# Designing a minibinder against a cyclic-phosphate processing Receiver domain-containing protein

The target sequence is: MIMGYQLFLDDIRYPSKYYSTEMVLCRSYDEAVKYVEEHGIPEFISFDHDLGDTSDNEKTGYSFAKFLIDYMIDNGISTEFKYNIHSSNPVGADNIDSYLKAGFKYLRENM

The starting binder, a 66-residue miniprotein, is: QKKSPEELRALLLRDGGENAPGNTPEAKIYLAAYKIARRKRRAAGLPPIPTKEEVARETARLRRQQ

The site combines helical and loop surfaces. The binder's first helix lies along target I73, Y99, A102 and Y106, and the following loop passes target D94, N95 and S98. Its second helix crosses target P90 and V91 and reaches an acidic region containing D11, D50 and E58. All structures and binding effects here are computed, not measured, and may be mistaken.

Each variant changes the binder and is compared with the working design, the best one so far.

1. What happens when Y34F and P47E enter the starting design? The variant is a better predicted binder and becomes the working design. In the second helix, F34 sits against target D50, S88 and N89 as tyrosine did, but without the hydrogen bond to S88, so the hydroxyl appears dispensable. In the following loop, E47 reaches target I12, where proline made no lasting contact. Either change could account for the gain.

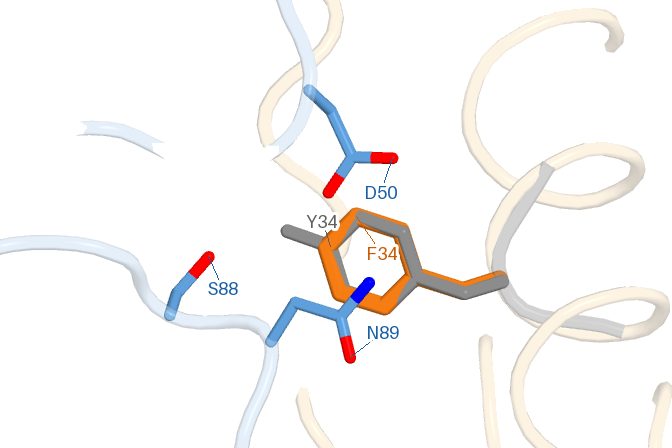
Y34F beside target D50, S88 and N89, with the old side chain gray, the new one orange and target residues blue. Dashes in these pictures mark polar contacts in a single prediction; the text follows the consensus of the predictions, so the two can differ.

2. How do L12V, G16R and I49M fare together? The modelled interaction gets much weaker. In the first helix, V12 still meets target Y99 and Y106 and adds G103. R16 lies against target S98, Y99 and A102, but glycine's backbone hydrogen bonds to Y62 and K66 are gone. M49, in a loop, keeps the contact with target R13. A large side chain at 16 may disturb the helix's fit, and the binder's N-terminus also loses contacts with target N110.

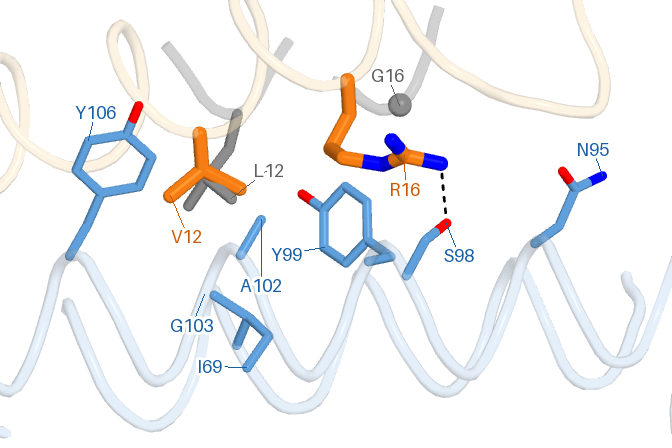
L12V and G16R near target S98, Y99, A102 and Y106.

3. What of K3L, L11A and K35R? This combination is predicted to be damaging. Near the N-terminus, L3 retains its backbone hydrogen bond to target N110, and A11 in the first helix still touches target Y106. R35, in the second helix, keeps the salt bridge to target E58 and adds hydrogen bonds to the backbone of T54 and S55. These additions bring no net benefit, perhaps because alanine covers less of the tyrosine ring than leucine did.

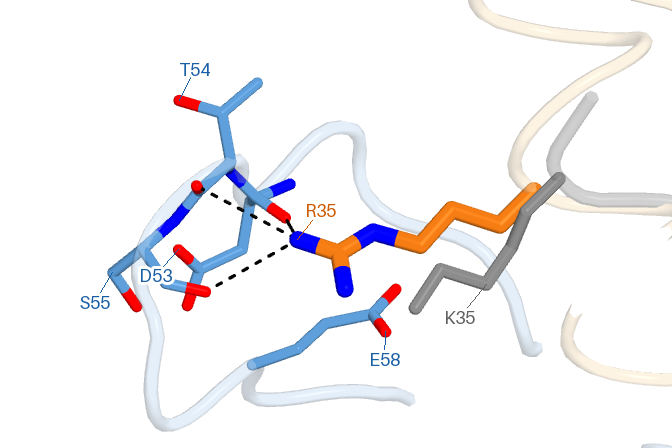
K35R with target T54, S55 and E58.

4. Where do A27D, Y30K and I49M lead? They give a far poorer predicted binder, with no reliable placement on the target. Binder A27 and Y30 had covered target V91, with Y30 also on P90, while I49 rested on R13. Placing charges against a nonpolar patch is a plausible cause, although the methionine cannot be ruled out.

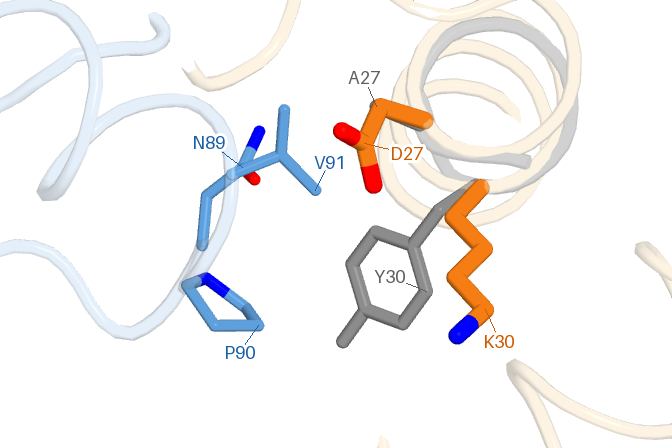
Y30K and A27D near target P90 and V91.

5. What follows from R9Q with A20V? The predicted effect is severely damaging, and the binder's position becomes uncertain. In the first helix, R9 had formed salt bridges with target D70 and D74 while lying against I73, and neutral glutamine cannot supply that charge pairing. Loop residue A20 only grazed target Y62 and N95, so valine might also crowd that spot.

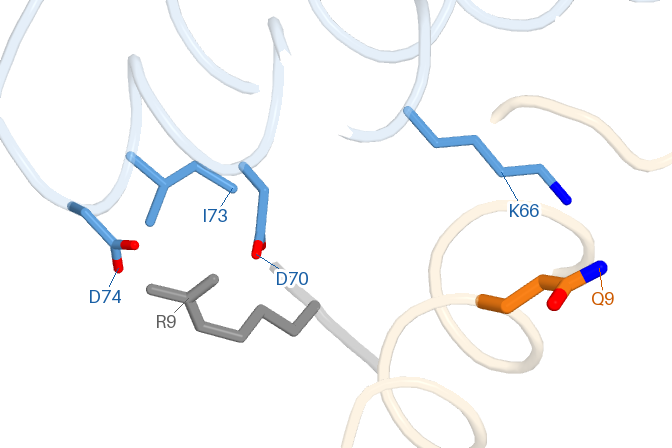
R9Q near target D70, I73 and D74, with the variant laid onto the earlier design's pose.

6. How does K35R do alongside G17D? The modelled interaction gets weaker. D17, in the loop after the first helix, makes a hydrogen bond to target Y62 and a salt bridge to K66, where glycine had no stable contact. R35 still pairs with target E58. However, binder G16 loses its backbone bond to K66, and A27 leaves target V91. The new polar contacts may come at the expense of the existing fit.

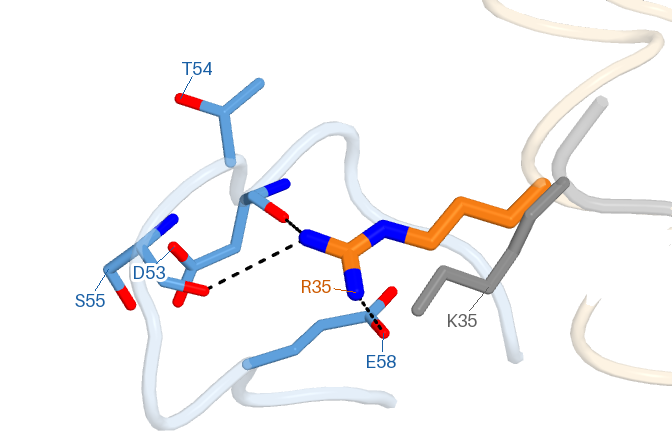
K35R near target D53, T54, S55 and E58.

7. What do K3L and L11A do as a pair? The result is a poorer predicted binder. Both positions keep their partners, target N110 and Y106 respectively, while binder G16 loses its bond to target K66. The setback in variant 3 therefore did not require K35R. Shrinking the side chain at 11 is a reasonable suspect, but these changes are not separated.

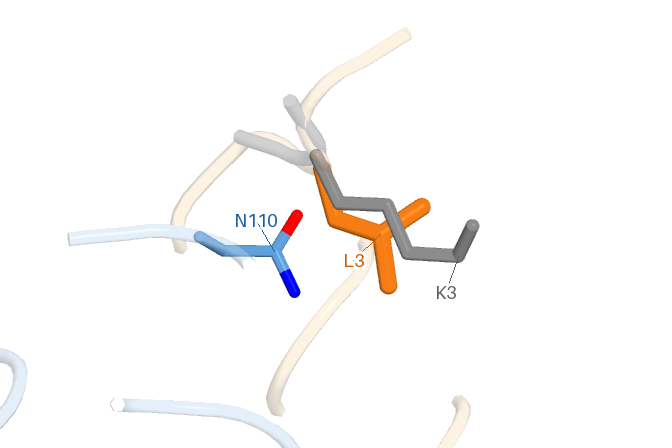
K3L beside target N110.

8. How does the interface respond to L11F, L12M and R42Q? Predicted binding becomes much weaker. F11 stays on target Y106, and M12 extends beyond Y99 and Y106 to I69, A102 and G103. In the second helix, position 42 goes from brushing target D11 and G52 to brushing I12. Binder K2 loses target N110, and G16 loses its bond to K66, suggesting that the bulkier residues shift the first helix.

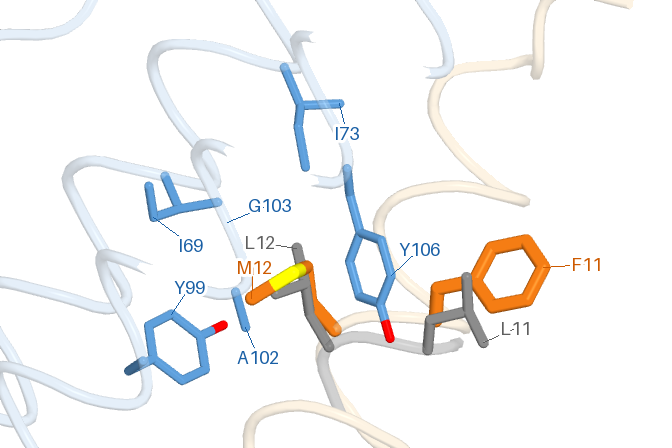
L12M and L11F near target I69, Y99, A102 and Y106.

9. What comes of Y30F, F34G and I49Y? This is a much poorer predicted binder. F30 still covers target P90 and V91, and Y49 adds I12 to its contact with R13. G34, however, gives up the packing against target D50, S88 and N89, and binder R38 switches its salt bridge from target D11 to D50. Removing the ring is the likeliest cause, since glycine leaves a gap and tends to destabilize helices.

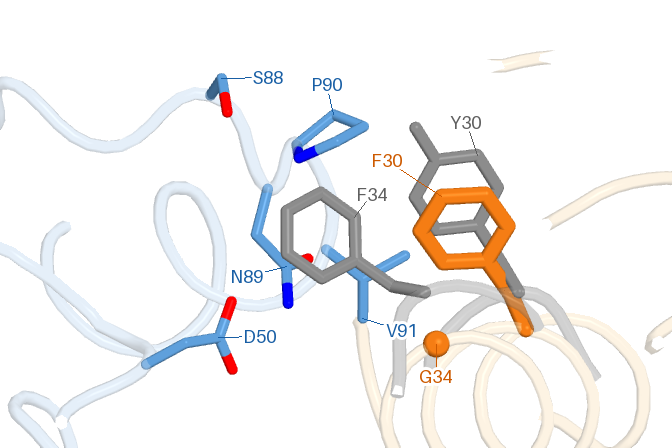
Y30F and F34G with target D50, S88, N89, P90 and V91.

10. What is the effect of N23M, E47P and T59I? The modelled interaction gets far weaker, with no dependable binding arrangement. E47P restores the original proline in place of a residue that touched target I12. Neither binder N23, in a loop, nor T59, in the third helix, had a persistent target contact. The contacts do not explain a loss this large.

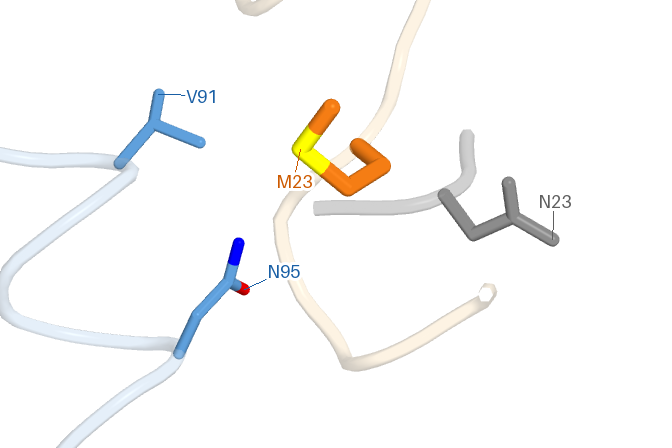
N23M near target V91 and N95.

11. How does K3L fare with L8I and R38K? The set is predicted to be advantageous, and all of it passes into the working design. L3 keeps its contacts with target N110. In the first helix, I8 touches target Y106 as well as N110. In the second, K38 retains arginine's salt bridge to target D11, adds one to D48 and hydrogen bonds to the D50 backbone. Binder E47 also pairs with target K17. Lysine's compact charged tip may suit this acidic cluster, though no single change can claim the gain. Leucine at 3 is evidently compatible with improvement, which strengthens the earlier suspicion of L11A.

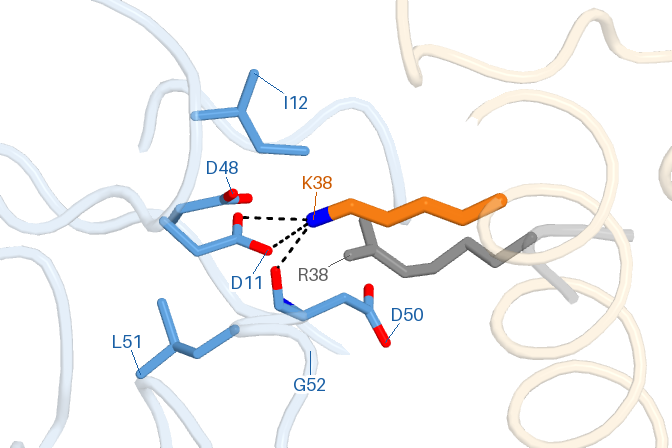
R38K with target D11, D48 and D50.

12. What about L3F and P5N? Together they make a poorer predicted binder. F3 preserves the backbone bond to target N110 but no longer packs against it. N5, at the start of the first helix, settles on target I73, which proline scarcely reached. The ring may fit poorly at 3, or the helix may miss proline's rigidity.

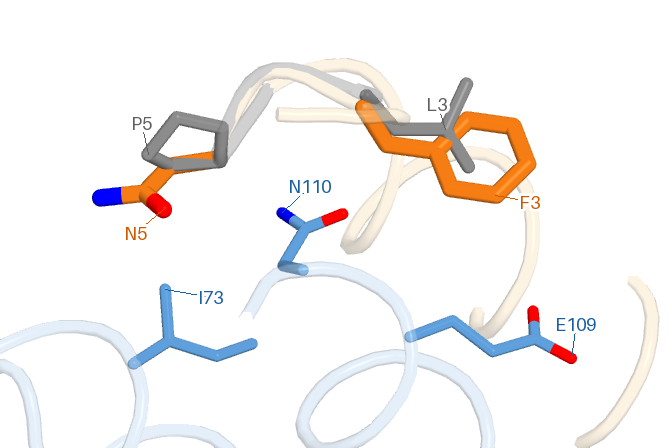
L3F and P5N near target I73, E109 and N110.

13. What do L11M, K35Y and K38H bring? The modelled interaction gets weaker. M11 remains on target Y106. Y35 touches target E58 without a salt bridge, and H38 merely rests against D50, losing lysine's bonds to D11, D48 and the D50 backbone. Tyrosine is neutral and histidine usually is, so the acidic region probably lacks suitable partners.

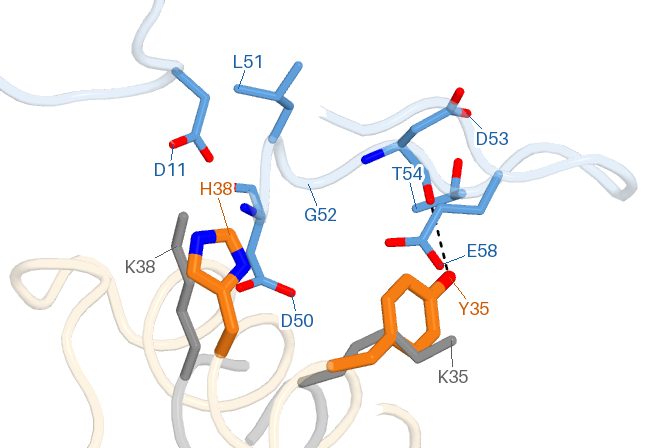
K38H and K35Y near target D11, D50 and E58.

14. How do L3F, K35L and K38A turn out? They are predicted to be highly damaging, and no trustworthy pose emerges. Binder L3 had contacted target N110, while the lysines paired with target E58, D11 and D48. Nonpolar replacements cannot make those salt bridges. This fits the reading of variant 13, although L3F may contribute too.

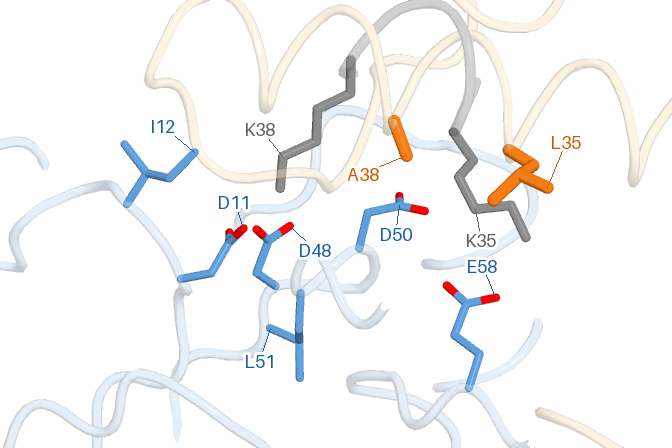
K38A and K35L near target D11, D48, D50 and E58, with the variant laid onto the earlier design's pose.

15. What happens with Y30L, K35N and R42F? Predicted binding falls sharply. L30 still covers target P90 and V91, but N35 and F42 make no sustained contacts, giving up salt bridges to target E58 and D11 respectively. Even the unchanged binder K38 loses its bonds to the acidic cluster. The positive residues of this helix may help hold one another in position.

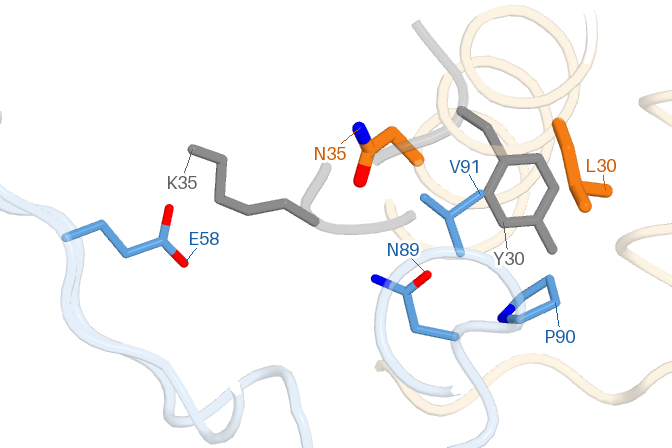
Y30L and K35N with target E58, P90 and V91.

16. What results from L12F, G16Y and R42N? The variant is a poorer predicted binder. F12 adds target I69 and G103 to leucine's contacts. Y16 lies against target S98, Y99 and A102, hydrogen bonding to S98 and the Y99 backbone, but forfeits glycine's bonds to Y62 and K66. N42 loses the salt bridge to target D11. As in variant 2, filling the space at 16 may trade away a useful backbone fit.

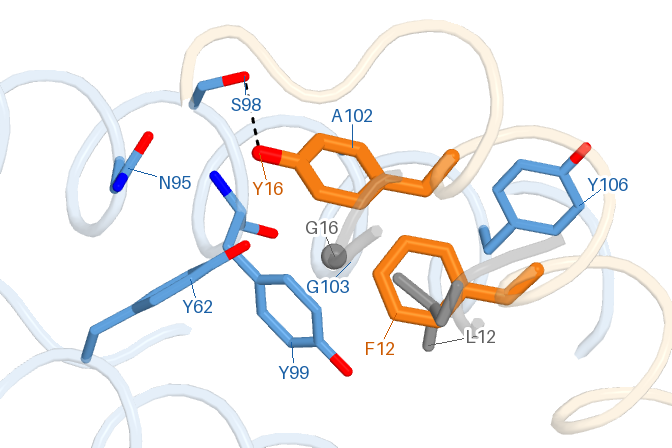
L12F and G16Y near target Y62, S98, Y99, A102 and Y106.

17. Where does the design stand after L3M and P21A? The modelled interaction gets much weaker. M3 keeps target N110 and also reaches Y106. In the loop between the first two helices, A21 loses proline's packing against target D94, N95 and S98. Proline both covers that surface and restricts the backbone, so its removal is the likelier cause.

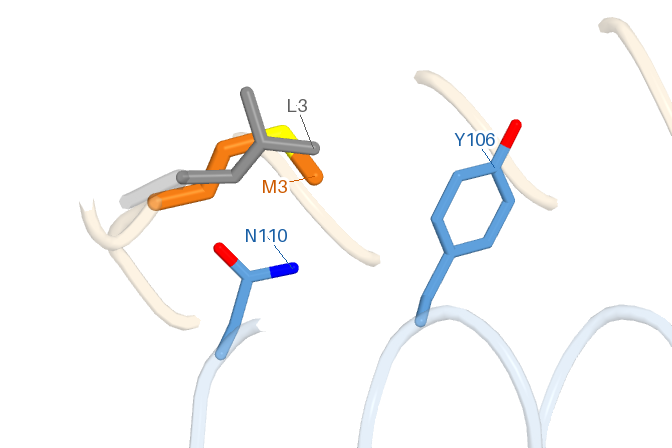
L3M beside target Y106 and N110.

18. How are L11Y, L12V and L31F received? The outcome is a far poorer predicted binder. Y11 stays on target Y106, and V12 adds G103. In the second helix, F31 spreads from target V91 to H49, N89 and G92. Meanwhile, binder G16 loses its bonds to target Y62 and K66, and P21 leaves D94. The altered side chains may prevent the intervening backbone from seating properly.

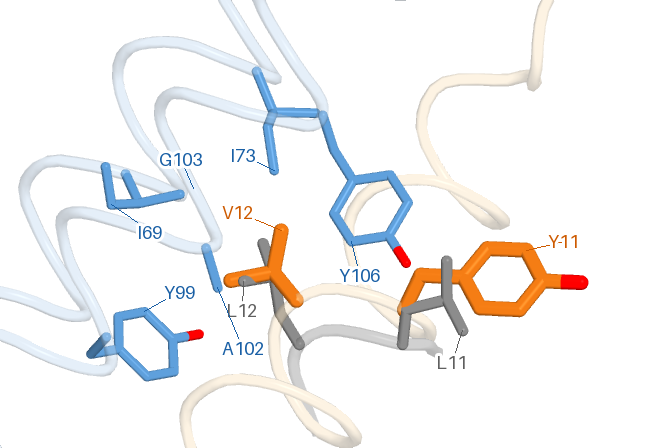
L12V and L11Y near target Y99, A102, G103 and Y106.

19. What do L3N, L12F and P48A produce? The combination is predicted to be strongly damaging. N3 hydrogen bonds to target N110 but loses leucine's packing and backbone bond. F12 again reaches target I69 and G103, while loop residue A48 hardly meets I12, which proline had covered. Binder I8 also leaves target Y106, and R9 leaves I73. Small losses at several sites may be adding up.

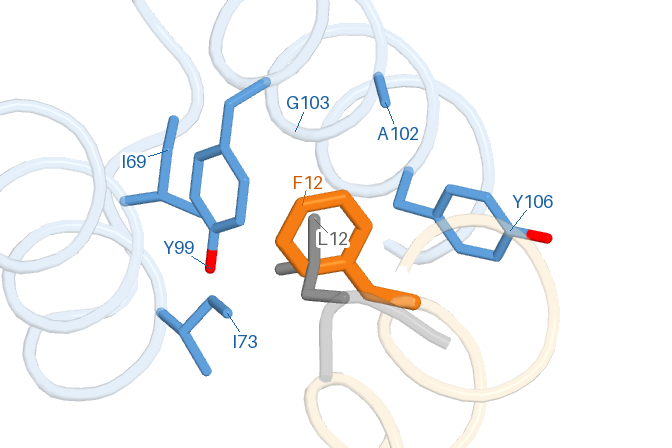
L12F near target I69, Y99, A102, G103 and Y106.

The best design is variant 11, which carries K3L, L8I, Y34F, R38K and P47E and is a far better predicted binder than the start, with a confidently modelled interface.

Its sequence is: QKLSPEEIRALLLRDGGENAPGNTPEAKIYLAAFKIAKRKRRAAGLEPIPTKEEVARETARLRRQQ

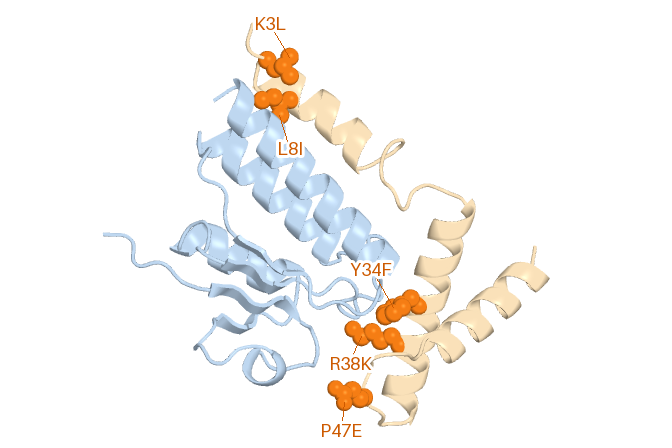
The final complex, with the target pale blue, the binder pale orange and side chains that differ from the start shown as orange spheres.

What does this target want from a binder? Since the changes always came in groups, preferences at individual positions remain inferences. Along the first helix, the predictions favor medium-sized aliphatic side chains, I8, L11 and L12, against the target surface around Y106, with binder R9 pairing with target D70 and D74. They favor glycine at 16, whose backbone meets target Y62 and K66, and proline at 21 against target D94, N95 and S98.

On the second helix, the predictions favor binder A27, Y30 and L31 over the target's P90 and V91 patch, and an aromatic ring at 34. Positive side chains at 35, 38 and 42 suit target E58, D48 and D11, with lysine at 38 in the best design. Beyond them, binder E47 pairs with target K17, while P48 and I49 cover target I12 and R13.

The predictions argue against putting charges on the nonpolar patch, removing charges that face the target's acids, stripping away the ring at 34 or the proline at 21, and adding bulk at 11, 12 or 16 simply to touch more of the target.